# A nanobody against a bacterial DNA alkylation repair enzyme

A glutamate on one of the target's helices sits ringed by binder side chains, with arginines pairing with its charge and a tyrosine hydrogen-bonding to it. It belongs to an acidic, mostly helical patch on a bacterial DNA alkylation repair enzyme, and the binder is a 113-residue nanobody. All structures and binding outcomes here are computed, not measured.

The target, possibly one domain of the enzyme: MPTVNEVMHLLEEHQSPSTKKTLMVHGAREPFFGVKVGDMKAIMKTLKIKKDHQLALDLYATGNSDAMYFAGLIADEKKVTKAELKQWLKAAYWYMLYDFTVPWLAAESPFGEELGLEWIDSPEENIASAGWATLSNWMHLQSNDRLNLALYQSLLERVQKNIHQAQNRVRYTMNGFIIALGTQLPELTERCIEVSENLGKIEVNMGGTSCKVPDAGEYIFKIQEMGRIGKKKKMARC

The starting nanobody: DVQLQASGGGSVQAGGSLRLSCVASQNIFSKHISGWYRQVPGSQRERVALISKKRTAIAGSVEGRFTISRDNAKNSIYLQMNNLKPEDSAVYYCRAYAGGIYWGQGTQVTVSS

Predicted structure:
């Protein structure tokens, strides 16, 4: 049975100075090793870890960003609690954790919509940003008959009203919400495109990275042309 | 409230062409997303084409055969349908968003073999 120490040793063996430098530009801070996601997945295969919820909790508690990301990959969405997800979000000190790791796990759990709705009301940037990301992932995973159309329509109007005044990372995940909604709920595809065009460019400080904020309307139009509106994912975690 | 009037349907042989028109009672097409939908009996309405302030999109099933356009001076959008096939037979509806969703009454297109 893999231990925290065994995982930490393998993560350290896969450290890469170039990966660490890149992650620091994106906002990662010590402690971490700088491990590629592909190498993390190789470690999972080597240790034969499918899902191990207690190991995930212990790895996340180390505070090491690579270990926290790895914890997200191996956590059991059927065992995770609301309290654990809230605690993980509170400890998520940079956007890879609060826009990706935690929202992925939350959306795969039974609590994704509830937590997403709670989190978008927070005055704290990391929590609000995670809320919009969680709702986006929820829509990609849930069948449309389980999604309340009036609720998501009202959230879209809230995004249109508030996105330009929102905190930096919240603007990024609000834009992602427009995309997710427009690509997943056909009844709102046209409105999402219109909202994107009304809003114009969504300004997000990407911190010197080469990452770009997608034009939501353009992205949704492309998905429409491909005939993939409403096409669901099997999982959020990557 | 906005009223939409769709016209231009009819019967045509396979390979033929038709041009559908949708006239709005108010100037909405320059400001709001609109499009064309079609419905065969027993099915849900299918989105065929969209036009926004900036872009158009055509459903993959009719790509290369159908084109959507707008004439702001006439408060109108159009669907040019070329190389029509029997499977294109349907009631065609225009739709617009303008503070709410508005539908035209529909125009029948029938394509015979």
């Amino acid at each position: 049975m893999p231990t925290v120490n065994e995982v930490m040793h393998l993560l350290e063996e896969h450290q890469s100075p170039s990966t660490k430098k890149t992650l620091m530009v994106h906002g990662a801070r010590e402690p971490f090793f700088g491990v590629k996601v592909g190498d993390m997945k190789a470690i999972m295969k080597t240790l034969k870890i499918k899902k191990d919820h207690q190991l995930a909790l212990d790895l996340y508690a180390t505070g090491n960003s690579d270990a926290m990301y790895f914890a997200g990959l191996i956590a059991d969405e059927k065992k995770v609690t609301k309290a654990e997800l809230k605690q993980w979000l509170k400890a998520a000190y940079w956007y890879m954790l609060y826009d990706f790791t935690v929202p992925w796990l939350a959306a795969e759990s039974p609590f994704g919509e509830e937590l997403g709705l709670e989190w978008i009301d927070s005055p704290e940037e990391n929590i609000a940003s995670a809320g919009w990301a969680t709702l986006s992932n929820w829509m990609h995973l849930q069948s449309n008959d389980r999604l309340n159309l009036a609720l998501y329509q009202s959230l879209l109007e809230r995004v249109q009203k508030n996105i330009h005044q929102a905190q930096n990372r919240v603007r990024y995940t609000m834009n992602g919400f427009i995309i997710a909604l427009g690509t997943q709920l056909p009844e709102l595809t046209e409105r999402c495109i219109e909202v994107s065009e009304n809003l114009g460019k969504i300004e997000v400080n990407m911190g010197g990275t080469s990452c770009k904020v997608p034009d939501a309307g353009e992205y949704i139009f492309k998905i429409q042309e491909m005939g993939r509106i409403g096409k669901k994912k099997k999982m959020a975690r990557c | 409230d906005v009223q939409l009037q769709a016209s231009g349907g009819g019967s045509v042989q396979a390979g033929g062409s038709l041009r559908l028109s949708c006239v709005a009672s108010q100037n909405i097409f320059s400001k709001h997303i609109s499009g064309w939908y079609r419905q065969v009996p027993g099915s849900q309405r299918e989105r065929v084409a969209l036009i926004s302030k900036k872009r158009t999109a055509i459903a993959g099933s009719v790509e290369g055969r159908f084109t959507i356009s707008r004439d702001n001076a006439k408060n109108s959008i159009y669907l040019q349908m070329n190389n029509l096939k029997p499977e294109d037979s349907a009631v065609y509806y225009c739709r617009a968003y303008a503070g709410g969703i508005y539908w035209g009454q529909g125009t029948q297109v029938t394509v015979s073999s």

Numbering is sequential along each chain and follows no antibody scheme. That glutamate is the target's Glu190, met by the binder's Tyr37, Arg47 and Arg95. Nearby, CDR1 lies against the target's Glu194, and CDR2 against its Glu197 and Phe221. Every mutation is made in the incumbent, the best nanobody so far.

## 1. S52R, A57S and Y97V

Do S52R, A57S and Y97V together make a better binder? No, the prediction is a far worse one. In the incumbent, CDR2's Ser52 hydrogen-bonds to the target's Glu197 and joins Ala57 against Phe221, while CDR3's Tyr97 rests on the target's Arg191. The variant has no reliable modelled placement, so we cannot read its contacts or blame any single mutation.

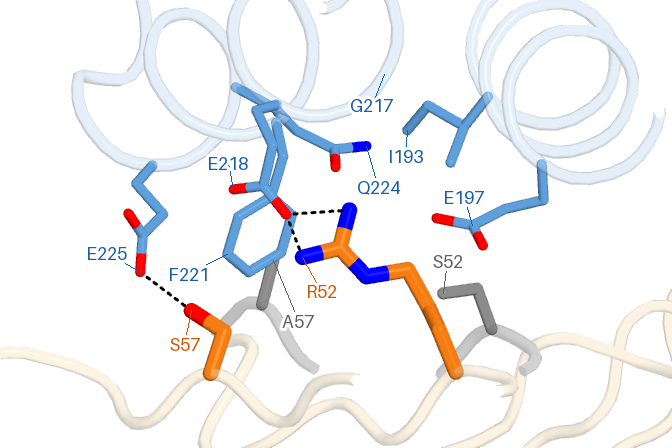
S52R and A57S near the target's Glu197 and Phe221, with old side chains gray, new ones orange and target residues blue. Only one of the repeated predictions is pictured each time, with dashes for its possible hydrogen bonds; some don't hold up in repeat predictions, and the text doesn't count them.

## 2. S52T

Would S52T alone strengthen the grip? No, the predicted grip is much weaker, and no convincing complex forms. Threonine keeps the hydroxyl that serine offers Glu197 but adds a methyl group close to the backbone. Perhaps there is no room for that branch beside Phe221.

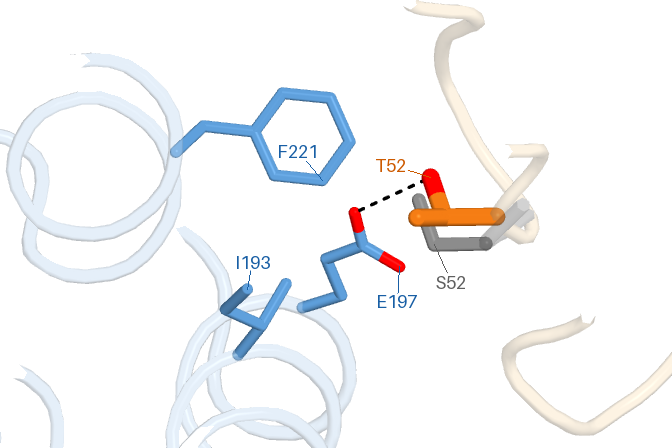
S52T with the target's Ile193, Glu197 and Phe221.

## 3. T56S

Can we order T56S without worrying about losing binding? Yes, binding is predicted to improve. Thr56 in CDR2 only grazes the target's Phe221 and Glu225, and serine just brushes Phe221. Elsewhere, the backbone of the binder's Ile33 gains a hydrogen bond to Glu194. Dropping the methyl may let the nanobody settle differently, since the local contacts explain little. T56S joins the incumbent.

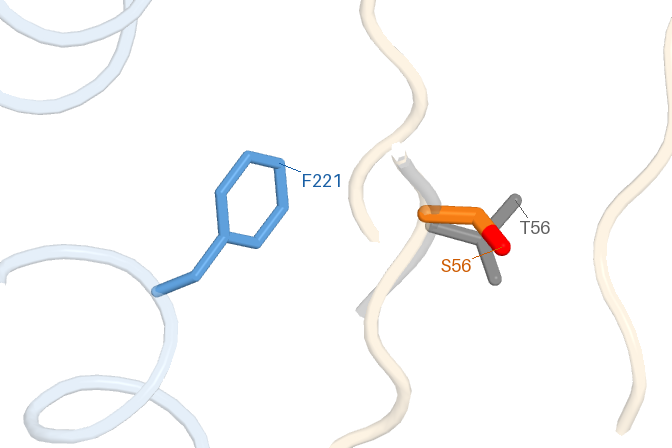
T56S beside the target's Phe221.

## 4. S52T with Ser56 in place

Suppose our budget covers only improvements: does S52T qualify on this new background? It doesn't; predicted binding falls steeply. Again a serine that touches Glu197 and Phe221 is replaced, and again the model finds no dependable pose. Trimming position 56 does not rescue threonine at 52.

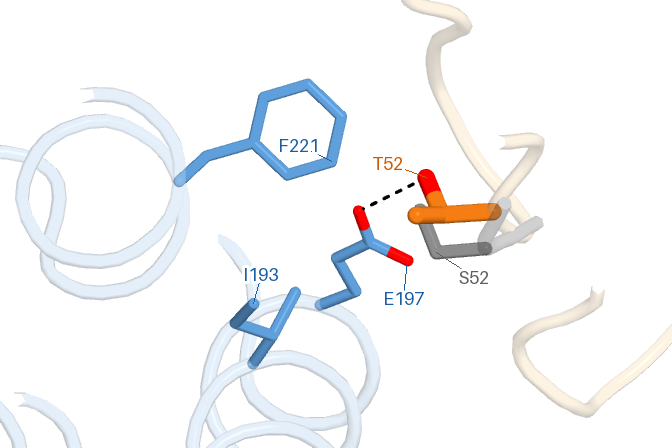
S52T among the target's Ile193, Glu197 and Phe221.

## 5. S56L

Does S56L make this nanobody a better binder? No, a far worse one by prediction. Ser56 hardly reaches Phe221, and leucine could in principle cover more of that ring, yet the complex can no longer be placed with confidence. With serine ahead of threonine and leucine far behind, this position seems to prefer something small and polar.

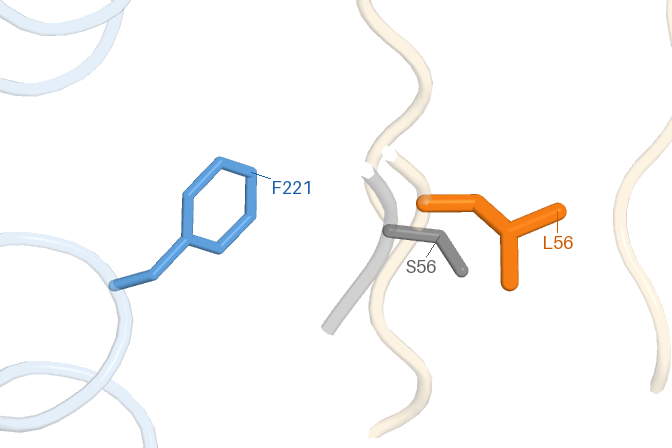
S56L next to the target's Phe221.

## 6. R55Y

Would R55Y tighten the hold on the target? No, the modelled hold is far weaker. Arg55 in CDR2 forms salt bridges with the target's Glu197 and Asp215 and lies against Glu218 and Phe221. Tyrosine keeps the packing but has no charge for the bridges.

The binder's Lys53 gains contact with Glu197, but backbone hydrogen bonds from Ile33 to Glu194 and from Gly60 to Glu225 disappear. The likely lesson is that packing cannot replace a positive charge among these carboxylates.

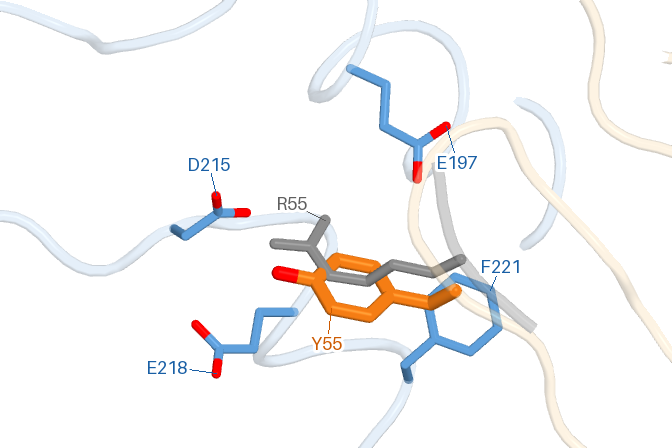
R55Y with the target's Glu197, Asp215, Glu218 and Phe221.

## 7. S52L, R55I and Y97M

Is it safe to order S52L, R55I and Y97M together? No, binding is expected to drop sharply, and the pose is too uncertain to interpret. These hydrophobic replacements remove Ser52's hydroxyl, Arg55's charge and the ring that Tyr97 lays on Arg191. Earlier variants make the first two changes suspect, but this one cannot separate them.

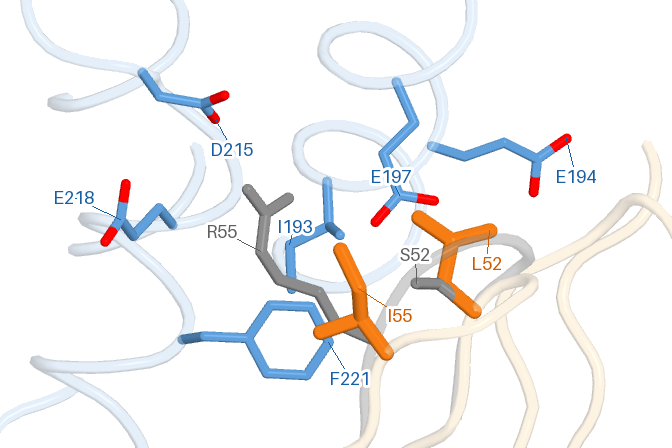
R55I and S52L, laid onto the earlier design's pose, near the target's Glu197, Asp215 and Phe221.

## 8. I33V

If we pay only for better binding, does I33V qualify? It does; computed binding goes up. Ile33 in CDR1 nestles against the target's Glu190, Ile193 and Glu194, and valine keeps that packing with one carbon fewer. The backbone hydrogen bond to Glu194 goes, while the binder's Leu50 gains contact with Gln224. A smaller hydrophobic group may simply fit more comfortably. I33V is carried forward.

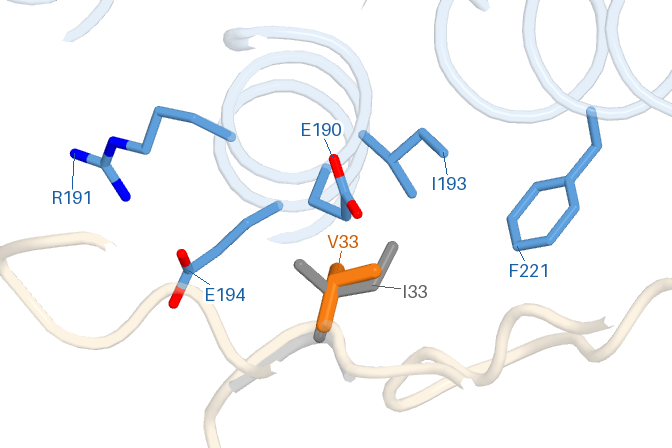
I33V against the target's Glu190, Ile193 and Glu194.

## 9. S52A

Does S52A give us a better binder? No, it is predicted to be worse. Alanine still touches Phe221 but cannot hydrogen-bond to Glu197. The binder's Arg55 adds salt bridges to Glu218 and Glu225, and Lys53 gains packing on Glu197 as Lys54 loses it, yet the variant still trails. Alanine keeps a pose where threonine does not, which suggests that small size permits the fit and serine's hydroxyl strengthens it.

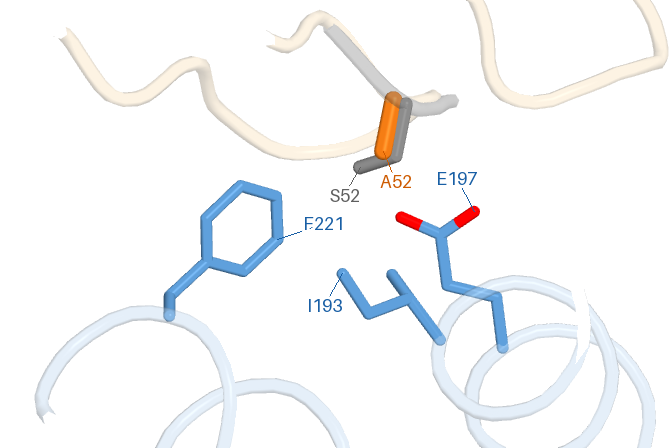
S52A with the target's Ile193, Glu197 and Phe221.

## 10. V33L, S52I and Y97R

Would V33L, S52I and Y97R strengthen the grip? No, they are predicted to weaken it greatly, leaving no trustworthy pose. The incumbent's Tyr97 hydrogen-bonds to the target's Gln153 and leans on Arg191, so an arginine there could meet repulsion. Leucine enlarges the side chain facing Ile193, and isoleucine puts a branch at 52. Any of these could contribute.

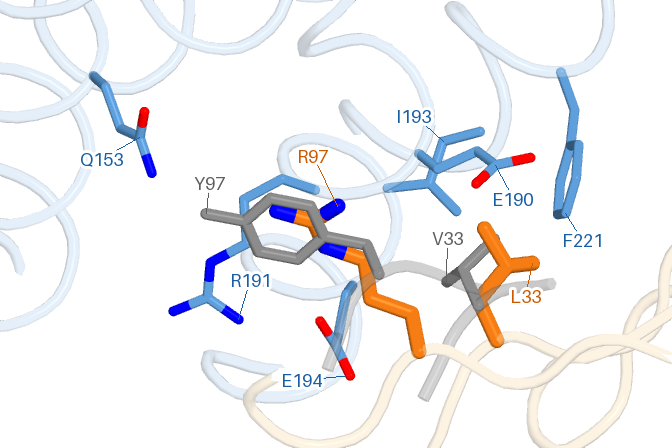
Y97R and V33L near the target's Gln153, Glu190, Arg191, Ile193 and Glu194.

## 11. S52V

Can we order S52V without risking binding? No, a large loss is predicted, with no credible arrangement of the complex. Valine has roughly threonine's shape and no hydroxyl for Glu197. Both fare far worse than serine, which supports the inference that the space beside Phe221 is too tight for a branch.

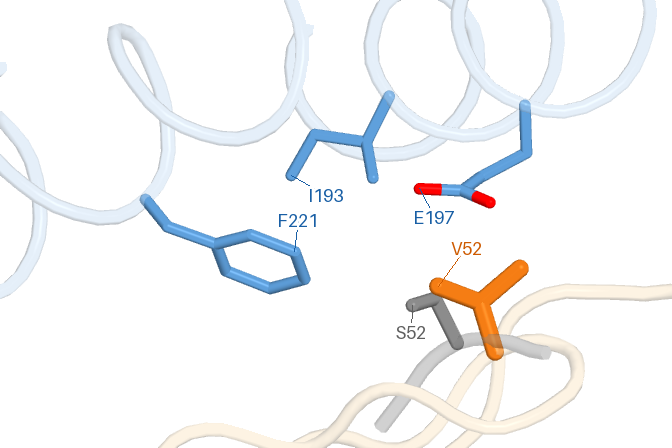
S52V beside the target's Ile193, Glu197 and Phe221.

## 12. V33D

With money only for gains, does V33D make the cut? It doesn't; expected binding plunges, and the model cannot settle on a pose. Valine rests on Ile193 between Glu190 and Glu194. Aspartate would trade that hydrophobic contact for a negative charge among negative charges, a plausible cause of the loss.

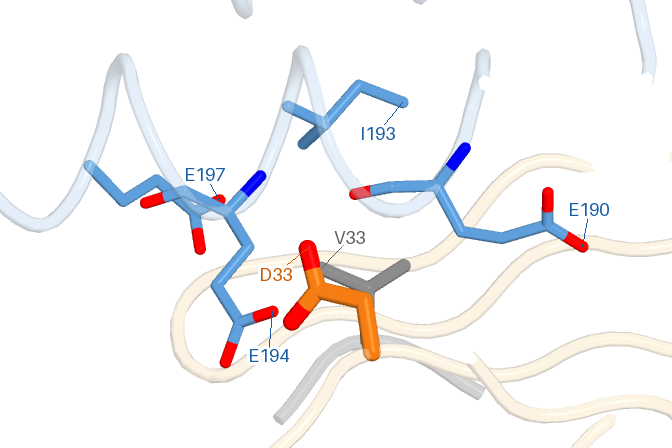
V33D among the target's Glu190, Ile193, Glu194 and Glu197.

## 13. K54H

Does K54H improve the binder? No, the prediction is worse. Lys54 in CDR2 lies against Glu197, and histidine does too, so the contacts don't explain the difference. Histidine is mostly uncharged at neutral pH, and may forfeit some general attraction to this acidic surface.

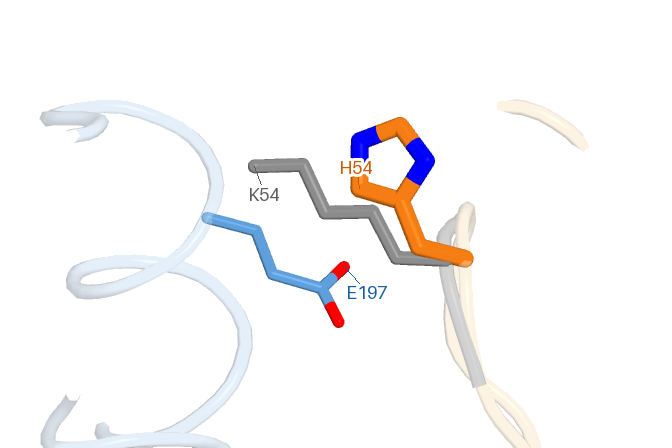
K54H next to the target's Glu197.

## 14. K53R, A57N and I58V

Would K53R, A57N and I58V, all in CDR2, strengthen the grip? Yes, the predicted grip is stronger. Arg53 keeps lysine's backbone hydrogen bond to Glu197 and its hydrogen bond to Asn198, and adds packing on Glu197. Asn57 gives up alanine's contact with Glu225 but stays against Phe221 and hydrogen-bonds to its backbone. Val58, like isoleucine, only skims Glu225.

The binder's Glu63 now sits near Glu225, a possible repulsion. The added contacts may account for the gain, but no mutation is isolated, and all three are kept together.

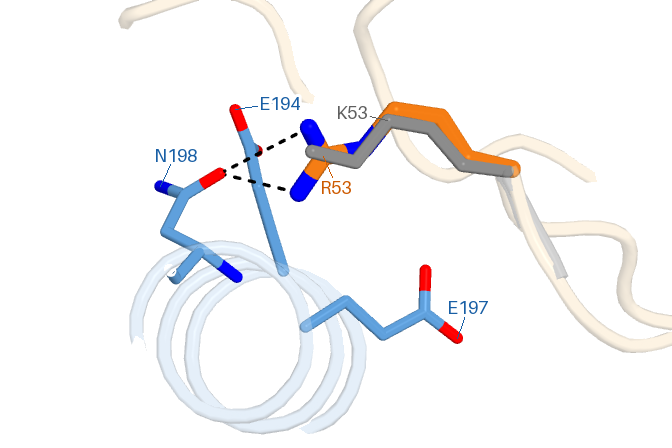
K53R with the target's Glu194, Glu197 and Asn198.

## What this target asks of a binder

The best design carries I33V, K53R, T56S, A57N and I58V. Its interface is modelled with confidence, and its predicted binding is far better than the starting nanobody's.

Its sequence: DVQLQASGGGSVQAGGSLRLSCVASQNIFSKHVSGWYRQVPGSQRERVALISRKRSNVAGSVEGRFTISRDNAKNSIYLQMNNLKPEDSAVYYCRAYAGGIYWGQGTQVTVSS

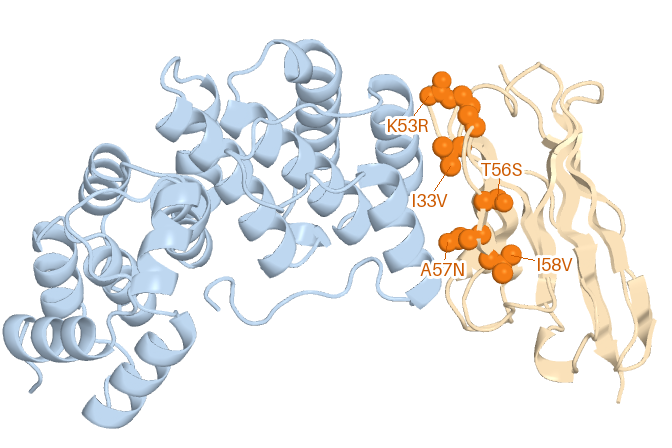
The final complex, with the target pale blue, the binder pale orange and side chains that differ from the start as orange spheres.

The predictions favor a binder that meets this acidic surface with positive charges and hydrogen-bond donors. Arg47, Arg95 and Tyr37 hold the target's Glu190, and His32 bonds to Glu194, though no variant tests them. Tyr97, which meets Gln153 and Arg191, is never changed alone.

Around the target's Glu197 and Phe221, the models favor serine at 52, arginine at 55 for its salt bridges, lysine over histidine at 54 and a small polar residue at 56. Arg53, Asn57 and Val58 are supported only as a set. Against the target's Ile193, position 33 does best with a compact hydrophobic valine.

What the predictions warn against is anything larger than serine at 52 or the loss of its hydroxyl, a bulky hydrophobic group at 56, giving up the positive charge at 54 or 55, and an acid at 33.